# Antibody substitutions against an iron-only hydrogenase system regulator

The target is the iron-only hydrogenase system regulator from the Terrabacteria group.

Target sequence: MDTRVALIGIIVEDPGAVDALNGILHEYSAYIIGRMGIPYRQKHINVISIAVDAPQDCISALSGKIGRLHGVSTKTAYSNVIFSGEQKTQNT

Starting Fv, with each chain numbered sequentially: VH: QVQLVQSGAEVKKPGASVKVSCKASGYTFSPGKLNWVRQAPGQGLEWMGWIVPKYIRTNYAQKVQGRVTMTADTSTSTAYMDLRSLRSDDTAVYYCARIKYSDDGLISSVWGQGTTVTVSS VL: DIVMTQTPLSLSVTPGQPASISCKSSQSLVDMDGDTFLYWYLQKPGQPPQLLIYKVSNRASGVPDRFSGSGSGTDFTLKISRVEAEDVGIYYCMQDDWHTLTFGQGTKVEIK

The predicted pose of the binder on its target:
């Protein structure tokens, strides 16, 4: 199965969306290779960046679910690199 | 309505292999994880690993790495856990389990009924 | 590797009395968003585990309000305000760090 690496930037303006966002990210946690969060308390927003390695349809589904949340904005940057048919379950 | 139904009990000799099945009903496999957890007699719960059935990704607990293979068949909604080179301390009840958050942040935790595997000489 | 330690390992309770179970983790369970994926399960005799509490303090659907969870960081507590006969079994805390699940050793609760 071909996979891609992408970065998904997420801005959370509505703190009521945090539980829903974390549920979505937890559902897709097998594809998340790294994440960073910055609570920007002065502006009452959270800045989140996640790196994913997943099939294209999985990245699209994840981005779509995040984008439907009220008070959350997102942008996805895709790598040009596509990984074909490799088993990565043995690497740490 | 969501159920995980597991295959029946197995008795094995040391050195053999066992393959336990876990059939899901009431939902289709999601992009999320299906966990395998075992419990030796009189002991606590021990996580063995998970599989993402839709995309065939796995993560195995270090203690069983190299002896376990988890697979899935999405057409039959069935996941499998194959444990090789069995030892007496692999005697346990083996569970499949799904923990899933809805888009609202509400949780669903569904466990199979368990499969007893006995390894004896 | 996160280690989850429960105390006590066994608890014998007079019906109607409170019970309290401690769960300590070897490292903070607070994630980068301030959430803590700490769960409590009850395993009744002959049954698979069933969820009582998720994310430290939220009761799962159908769980009576005599069950409550609390704590933060590394220290967590499950309380049963009045133990009933149906509450007998083994209680487990569990952490989910999005990669692995880790259980405490379990606390056996009995009625005396």
């Amino acid at each position: 199965m071909d996979t891609r690496v992408a970065l998904i930037g997420i801005i959370v303006e509505d703190p009521g969306a945090v539980d829903a966002l974390n549920g979505i990210l937890h559902e897709y946690s097998a594809y998340i290779i790294g994440r960073m969060g910055i609570p920007y308390r002065q502006k009452h927003i959270n800045v989140i960046s996640i790196a994913v390695d997943a099939p294209q349809d999985c990245i699209s589904a994840l981005s779509g679910k995040i984008g439907r949340l009220h008070g959350v904005s997102t942008k996805t940057a895709y790598s040009n690199v596509i990984f074909s048919g490799e088993q990565k379950t043995q690497n740490t | 309505q969501v159920q995980l139904v597991q295959s029946g009990a197995e008795v094995k000799k040391p050195g053999a292999s066992v393959k336990v099945s876990c059939k899901a009903s009431g939902y289709t496999f999601s992009p999320g994880k299906l966990n395998w957890v075992r419990q030796a007699p009189g002991q606590g719960l021990e996580w063995m690993g998970w599989i993402v059935p839709k995309y065939i990704r796995t993560n195995y607990a270090q203690k069983v790495q190299g002896r376990v293979t988890m697979t899935a068949d999405t057409s039959t909604s069935t996941a499998y856990m194959d444990l090789r080179s069995l030892r007496s301390d692999d005697t346990a009840v083996y569970y499949c389990a799904r923990i899933k958050y809805s888009d609202d942040g509400l949780i669903s935790s569904v466990w199979g009924q368990g499969t007893t595997v006995t390894v004896s000489s | 590797d996160i280690v989850m330690t429960q105390t006590p390992l066994s608890l014998s309770v007079t019906p109607g009395q409170p019970a309290s179970i401690s769960c300590k983790s070897s490292q903070s369970l607070v994630d980068m968003d301030g959430d803590t994926f700490l769960y409590w399960y009850l395993q009744k005799p002959g049954q698979p585990p069933q969820l009582l509490i998720y994310k430290v303090s939220n009761r799962a659907s159908g769980v009576p309000d005599r069950f409550s969870g609390s704590g933060s960081g590394t220290d967590f507590t499950l309380k049963i305000s009045r133990v009933e006969a149906e509450d007998v079994g083994i209680y487990y805390c569990m952490q989910d760090d999005w990669h692995t699940l880790t259980f405490g050793q379990g606390t056996k609760v009995e009625i005396k």

All structures and outcomes here are computed predictions that have not been tested experimentally.

## Heavy CDRs around target E27 to Y31

The first candidate carries heavy K33→P, and computed binding goes down. In CDR-H1, the lysine hydrogen-bonds to target S29 and rests against target A30. With proline there, the antibody cannot be placed reliably on the target. Proline cannot supply that hydrogen bond and also restricts the backbone, so either effect could be responsible. The lysine stays.

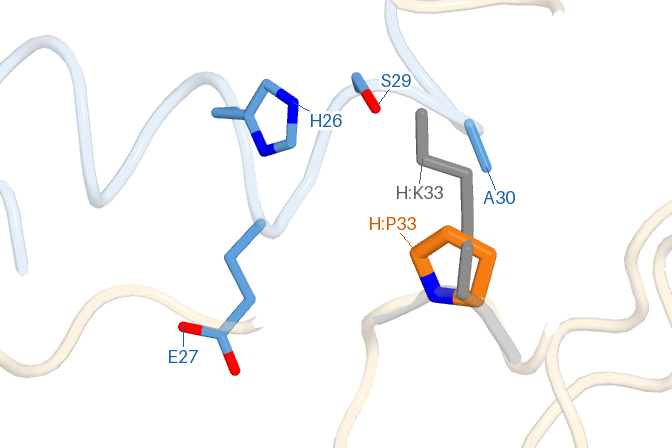
Heavy K33→P, with the old side chain in gray, the new one in orange and target H26, E27, S29 and A30 in blue. Here and below, any dashes link polar atoms that lie close in one sampled model; the text follows the consensus of the predictions, so the two can differ.

Heavy Y55→N, in CDR-H2, leaves predicted binding about level with the start. The tyrosine lies against target Y31, P55, D57 and C58 and hydrogen-bonds to D57. Asparagine touches only target Y31 and forms a hydrogen bond with it, while the backbone bond from heavy P31 to that residue disappears. The new polar contact may offset the smaller footprint, but the substitution is not kept.

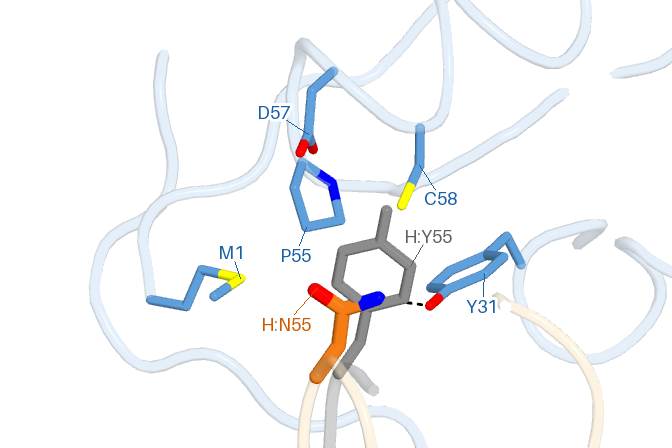
Heavy Y55→N beside target Y31, P55, D57 and C58.

Combining heavy V52→F with heavy Y101→T gives a large predicted loss. The CDR-H2 valine only grazes target A30 and Y31, while the CDR-H3 tyrosine sits against target G23 and H26. No dependable bound arrangement emerges for this candidate. Crowding by phenylalanine and removal of the tyrosine ring are both plausible causes, and neither substitution is retained.

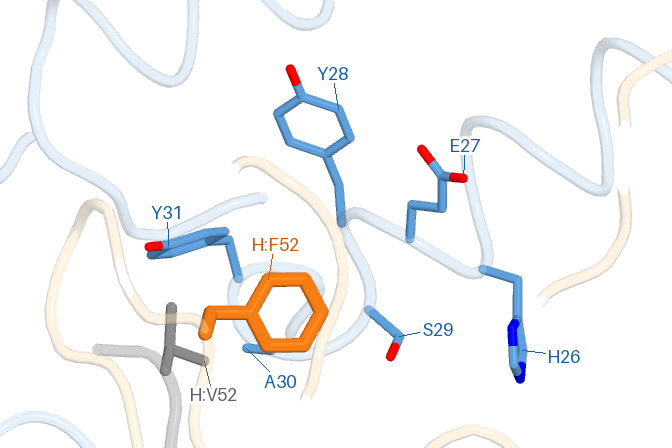
Heavy V52→F near target residues H26 through Y31.

With heavy V52→A, the modelled interaction gets much stronger. Alanine, like valine, hardly reaches target A30 and Y31, so its own contacts do not explain the gain. Nearby, heavy P31 now meets target E27, and heavy G32 forms a backbone-to-backbone hydrogen bond with that glutamate. Hydrogen bonds are lost from heavy P31, Y55 and R57 to target Y31, D57 and A30, respectively. A smaller side chain may let the loops settle more comfortably against the helix. This becomes the best design so far.

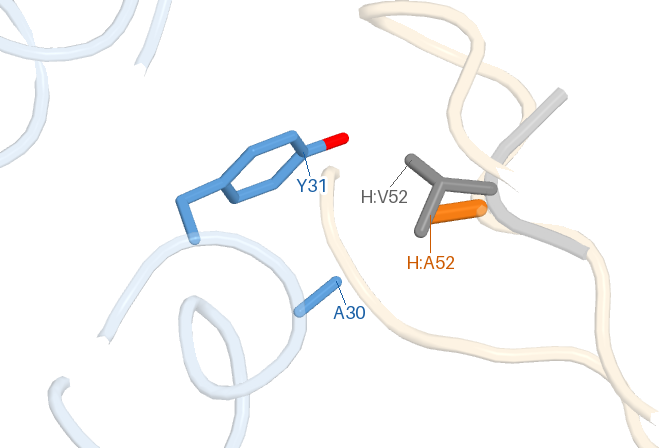
Heavy V52→A next to target A30 and Y31.

On that background, heavy A52→F together with heavy R57→Y comes out far behind in the prediction. Before the change, the arginine leans on target Y31 and hydrogen-bonds to the backbone of target D53. Afterward, the model finds no convincing way to seat the antibody. Both candidates with phenylalanine at heavy 52 fare badly, which suggests limited room, although each carries another substitution. Alanine and arginine remain.

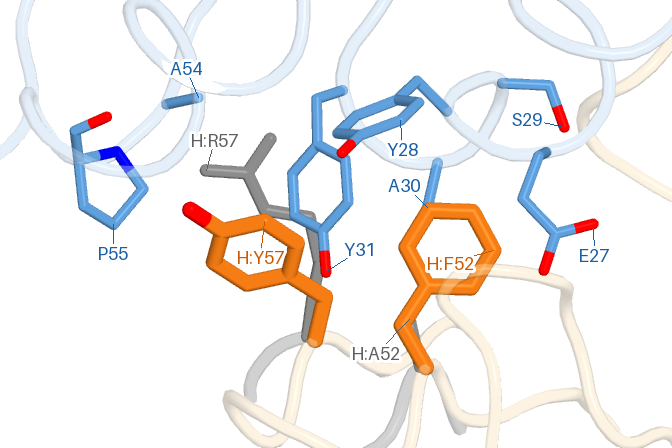
Heavy A52→F and R57→Y, laid onto the earlier design's pose, with target E27 through Y31, A54 and P55.

Heavy P31→R makes a better predicted binder. The CDR-H1 proline touches target E27 and Y28, whereas arginine lies along E27 and forms a salt bridge with it, despite the positive charge of target K65 nearby. Target E27 gives up its hydrogen bonds to heavy S30 and G32 and its salt bridge to heavy K100. Meanwhile, heavy R57 regains its bond to the target A30 backbone, and the backbones of heavy D103 and target A20 pair up. Arginine may be a better placed partner for the glutamate, and it joins heavy A52 in the best design so far.

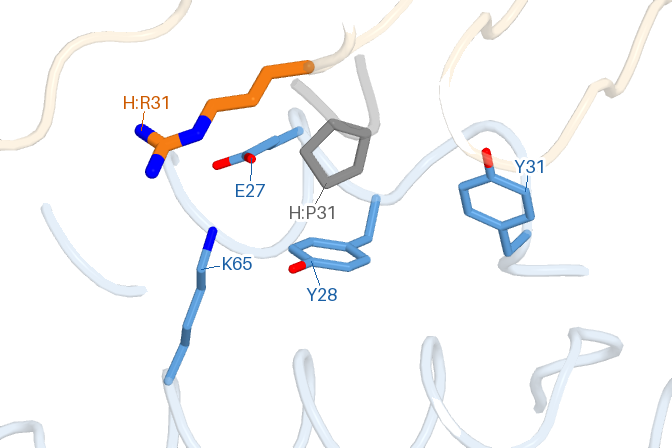
Heavy P31→R among target E27, Y28, Y31 and K65.

Computed binding goes down with heavy Y55→F. The ring still meets target Y31, P55 and C58, and the backbone hydrogen bond to Y31 survives, but contact with target D57 is gone. Light M32 picks up target I48 elsewhere. Since only a hydroxyl is removed, and asparagine is tolerated in the starting design, this site seems to prefer a side chain with a polar group. Tyrosine is kept.

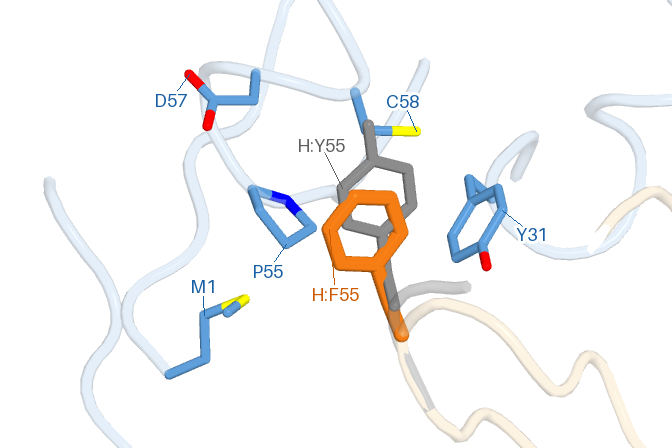
Heavy Y55→F with target M1, Y31, P55, D57 and C58.

## Light CDRs around target R35 and I48

The next candidate pairs light D31→Q with light D33→L, for a predicted gain. Both CDR-L1 aspartates form salt bridges with target R35. Glutamine holds on to that arginine through a hydrogen bond, while leucine reaches target V18 and L21 on a helix and target N46 and I48 on a strand. Light M32 also gains target I48. Across the interface, heavy Y55 adds contact with target M1 and a hydrogen bond to target D57, while the bonds from heavy Y55 to target Y31 and heavy R57 to target A30 drop out.

Covering a largely hydrophobic patch probably repays the lost salt bridges, though the credit cannot be divided between the substitutions. Both are carried forward.

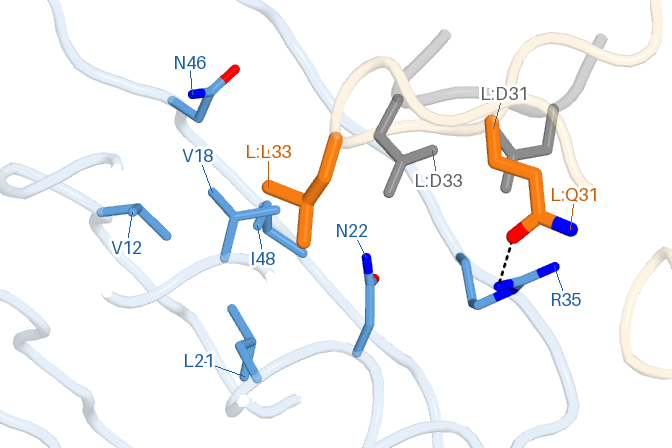
Light D31→Q and D33→L with target V18, L21, R35, N46 and I48.

Light M32→F plus light W98→F makes little difference to computed binding. At light 32, phenylalanine meets the same target residues as methionine: R35, G37 and I48. At light 98, in CDR-L3, the smaller ring keeps target L25, H26 and R35 but loses N22, and its backbone hydrogen-bonds to target S29. Light F37 takes up contact with target N22. Much the same surface stays covered, which may explain the tie, and the pair is not adopted.

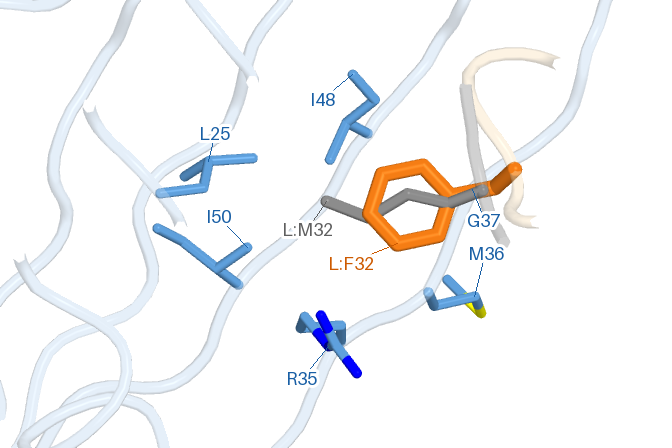
Light M32→F near target R35, M36, G37 and I48.

## Contacts at target H26, Y31 and the hydrophobic patch

The modelled interaction holds steady with heavy Y101→L. In the best design so far, this tyrosine rests on target H26 alone. Leucine touches target N22, G23 and H26, and heavy Y55 recovers its backbone bond to target Y31. An aromatic ring appears unnecessary at heavy 101 if another sizeable nonpolar group covers the helix. With no clear advantage to leucine, tyrosine stays.

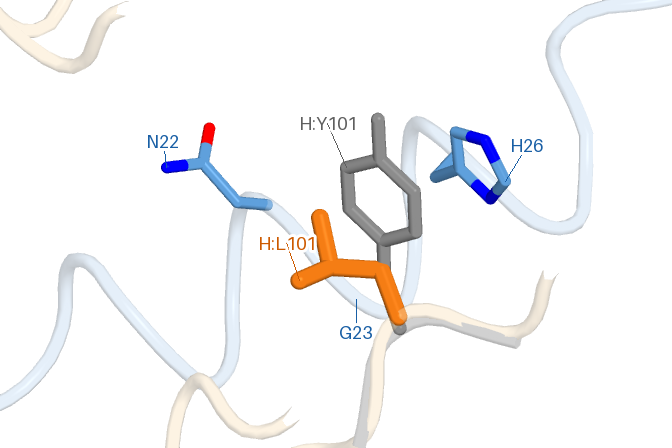
Heavy Y101→L against target N22, G23 and H26.

A candidate with heavy Y55→H and heavy R57→K is a poorer predicted binder. Histidine preserves the hydrogen bond to target D57 and the packing with target Y31, P55 and C58, but no longer reaches M1. Lysine lies against target A30 and Y31 without arginine's bond to the target D53 backbone. A new salt bridge between heavy K54 and target D57 apparently fails to compensate. Either shorter side chain could be at fault, and both are set aside.

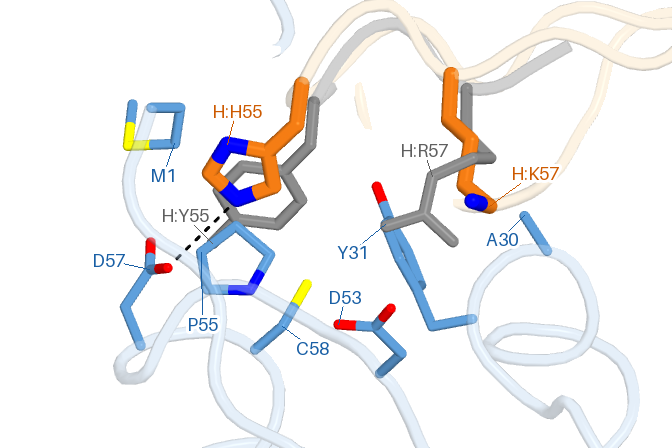
Heavy Y55→H and R57→K with target A30, Y31, D53, P55 and D57.

Heavy Y101→N with light L33→D sends computed binding sharply down. Asparagine makes no lasting contact where tyrosine meets target H26. The aspartate leaves leucine's hydrophobic patch and returns to a salt bridge with target R35. The antibody also shifts, and among other changes, heavy Y55 and D103 lose their hydrogen bonds to target D57 and A20, respectively. Removing nonpolar packing from both chains at once is a likely cause. Neither substitution is kept.

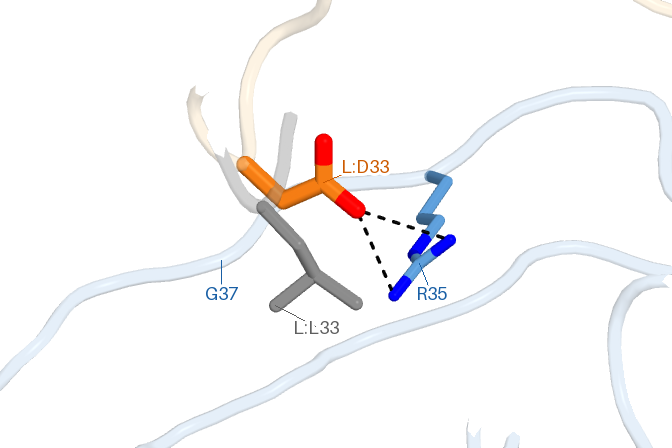
Light L33→D near target R35 and G37, with the old binder laid onto the new pose.

## The light chain at target D19

Light K55→D, in CDR-L2, brings a predicted loss. The lysine forms a salt bridge with target D19, whereas aspartate finds no stable partner. Contacts from heavy D103 to target A20 and from light L33 to target L21 also disappear. Light D35 no longer sits near the like charge of target D19, but that relief seems too small to replace the charge pairing. Lysine remains.

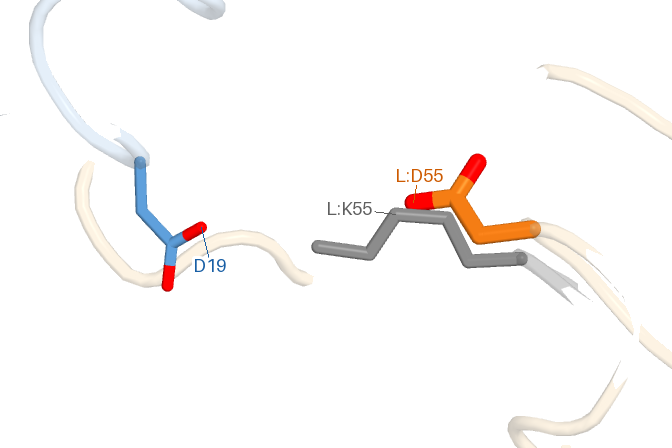
Light K55→D opposite target D19.

With heavy I99→H and light D35→Y, the modelled interaction gets much weaker. Heavy 99 only brushes target H26 in either form. Light D35 hydrogen-bonds to target N22 while lying close to the negative target D19; tyrosine instead bonds to D19 and rests on target V18 and N22. That looks attractive locally, yet heavy D103, light L33 and light W98 lose their packing with target A20, L21 and N22, respectively. The tyrosine may displace its neighbors, or the histidine may disturb CDR-H3. The contacts cannot settle which, and the pair is dropped.

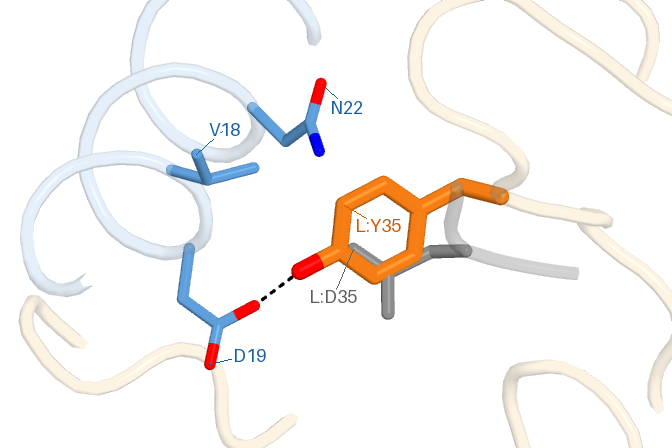
Light D35→Y beside target V18, D19 and N22.

## Heavy CDR-H2 at target A30

Heavy W50→Y comes out about even in the prediction. Either ring sits against target A30, suggesting that the smaller aromatic is sufficient. Hydrogen bonds return from heavy Y55 to target Y31 and from heavy R57 to target A30 without a clear benefit, so tryptophan stays.

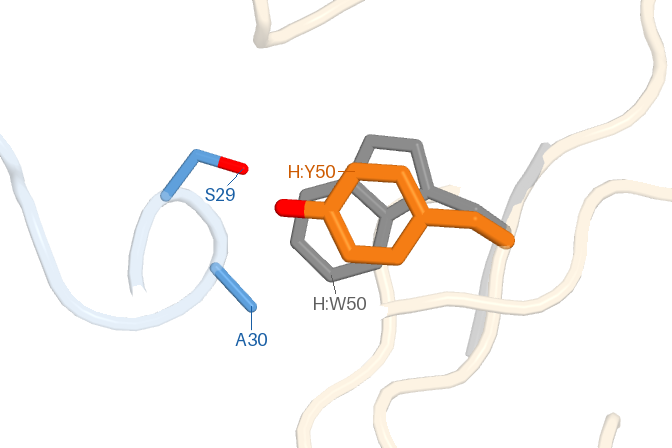
Heavy W50→Y next to target S29 and A30.

## The interface as a whole

The best design overall carries heavy P31→R and V52→A with light D31→Q and D33→L, and it is a far better predicted binder than the start.

Its sequence: VH: QVQLVQSGAEVKKPGASVKVSCKASGYTFSRGKLNWVRQAPGQGLEWMGWIAPKYIRTNYAQKVQGRVTMTADTSTSTAYMDLRSLRSDDTAVYYCARIKYSDDGLISSVWGQGTTVTVSS VL: DIVMTQTPLSLSVTPGQPASISCKSSQSLVQMLGDTFLYWYLQKPGQPPQLLIYKVSNRASGVPDRFSGSGSGTDFTLKISRVEAEDVGIYYCMQDDWHTLTFGQGTKVEIK

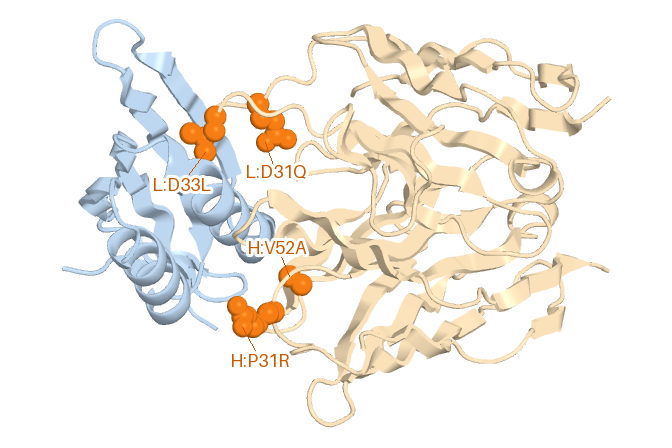
The final complex, with the target in pale blue, the binder in pale orange and side chains that differ from the start as orange spheres.

On the heavy chain, the predictions favor a small residue at 52, arginine at 31 facing target E27, and lysine over proline at 33 beside target S29 and A30. Heavy 55 appears to want a hydrogen-bonding side chain near target Y31 and D57, with heavy R57 reaching the target D53 backbone. There is more latitude at heavy 50, which accepts tryptophan or tyrosine, and heavy 101, which accepts tyrosine or leucine.

On the light chain, they favor Q31 and L33 together, giving target R35 a polar partner while covering target V18, L21 and I48. Large hydrophobic side chains suit light 32 and 98, and a positive charge at light 55 suits target D19.

The predictions argue against reversing that charge or putting phenylalanine at heavy 55. From paired substitutions only, they also disfavor bulk at heavy 52, small polar residues at heavy 101, and heavy H99 combined with light Y35.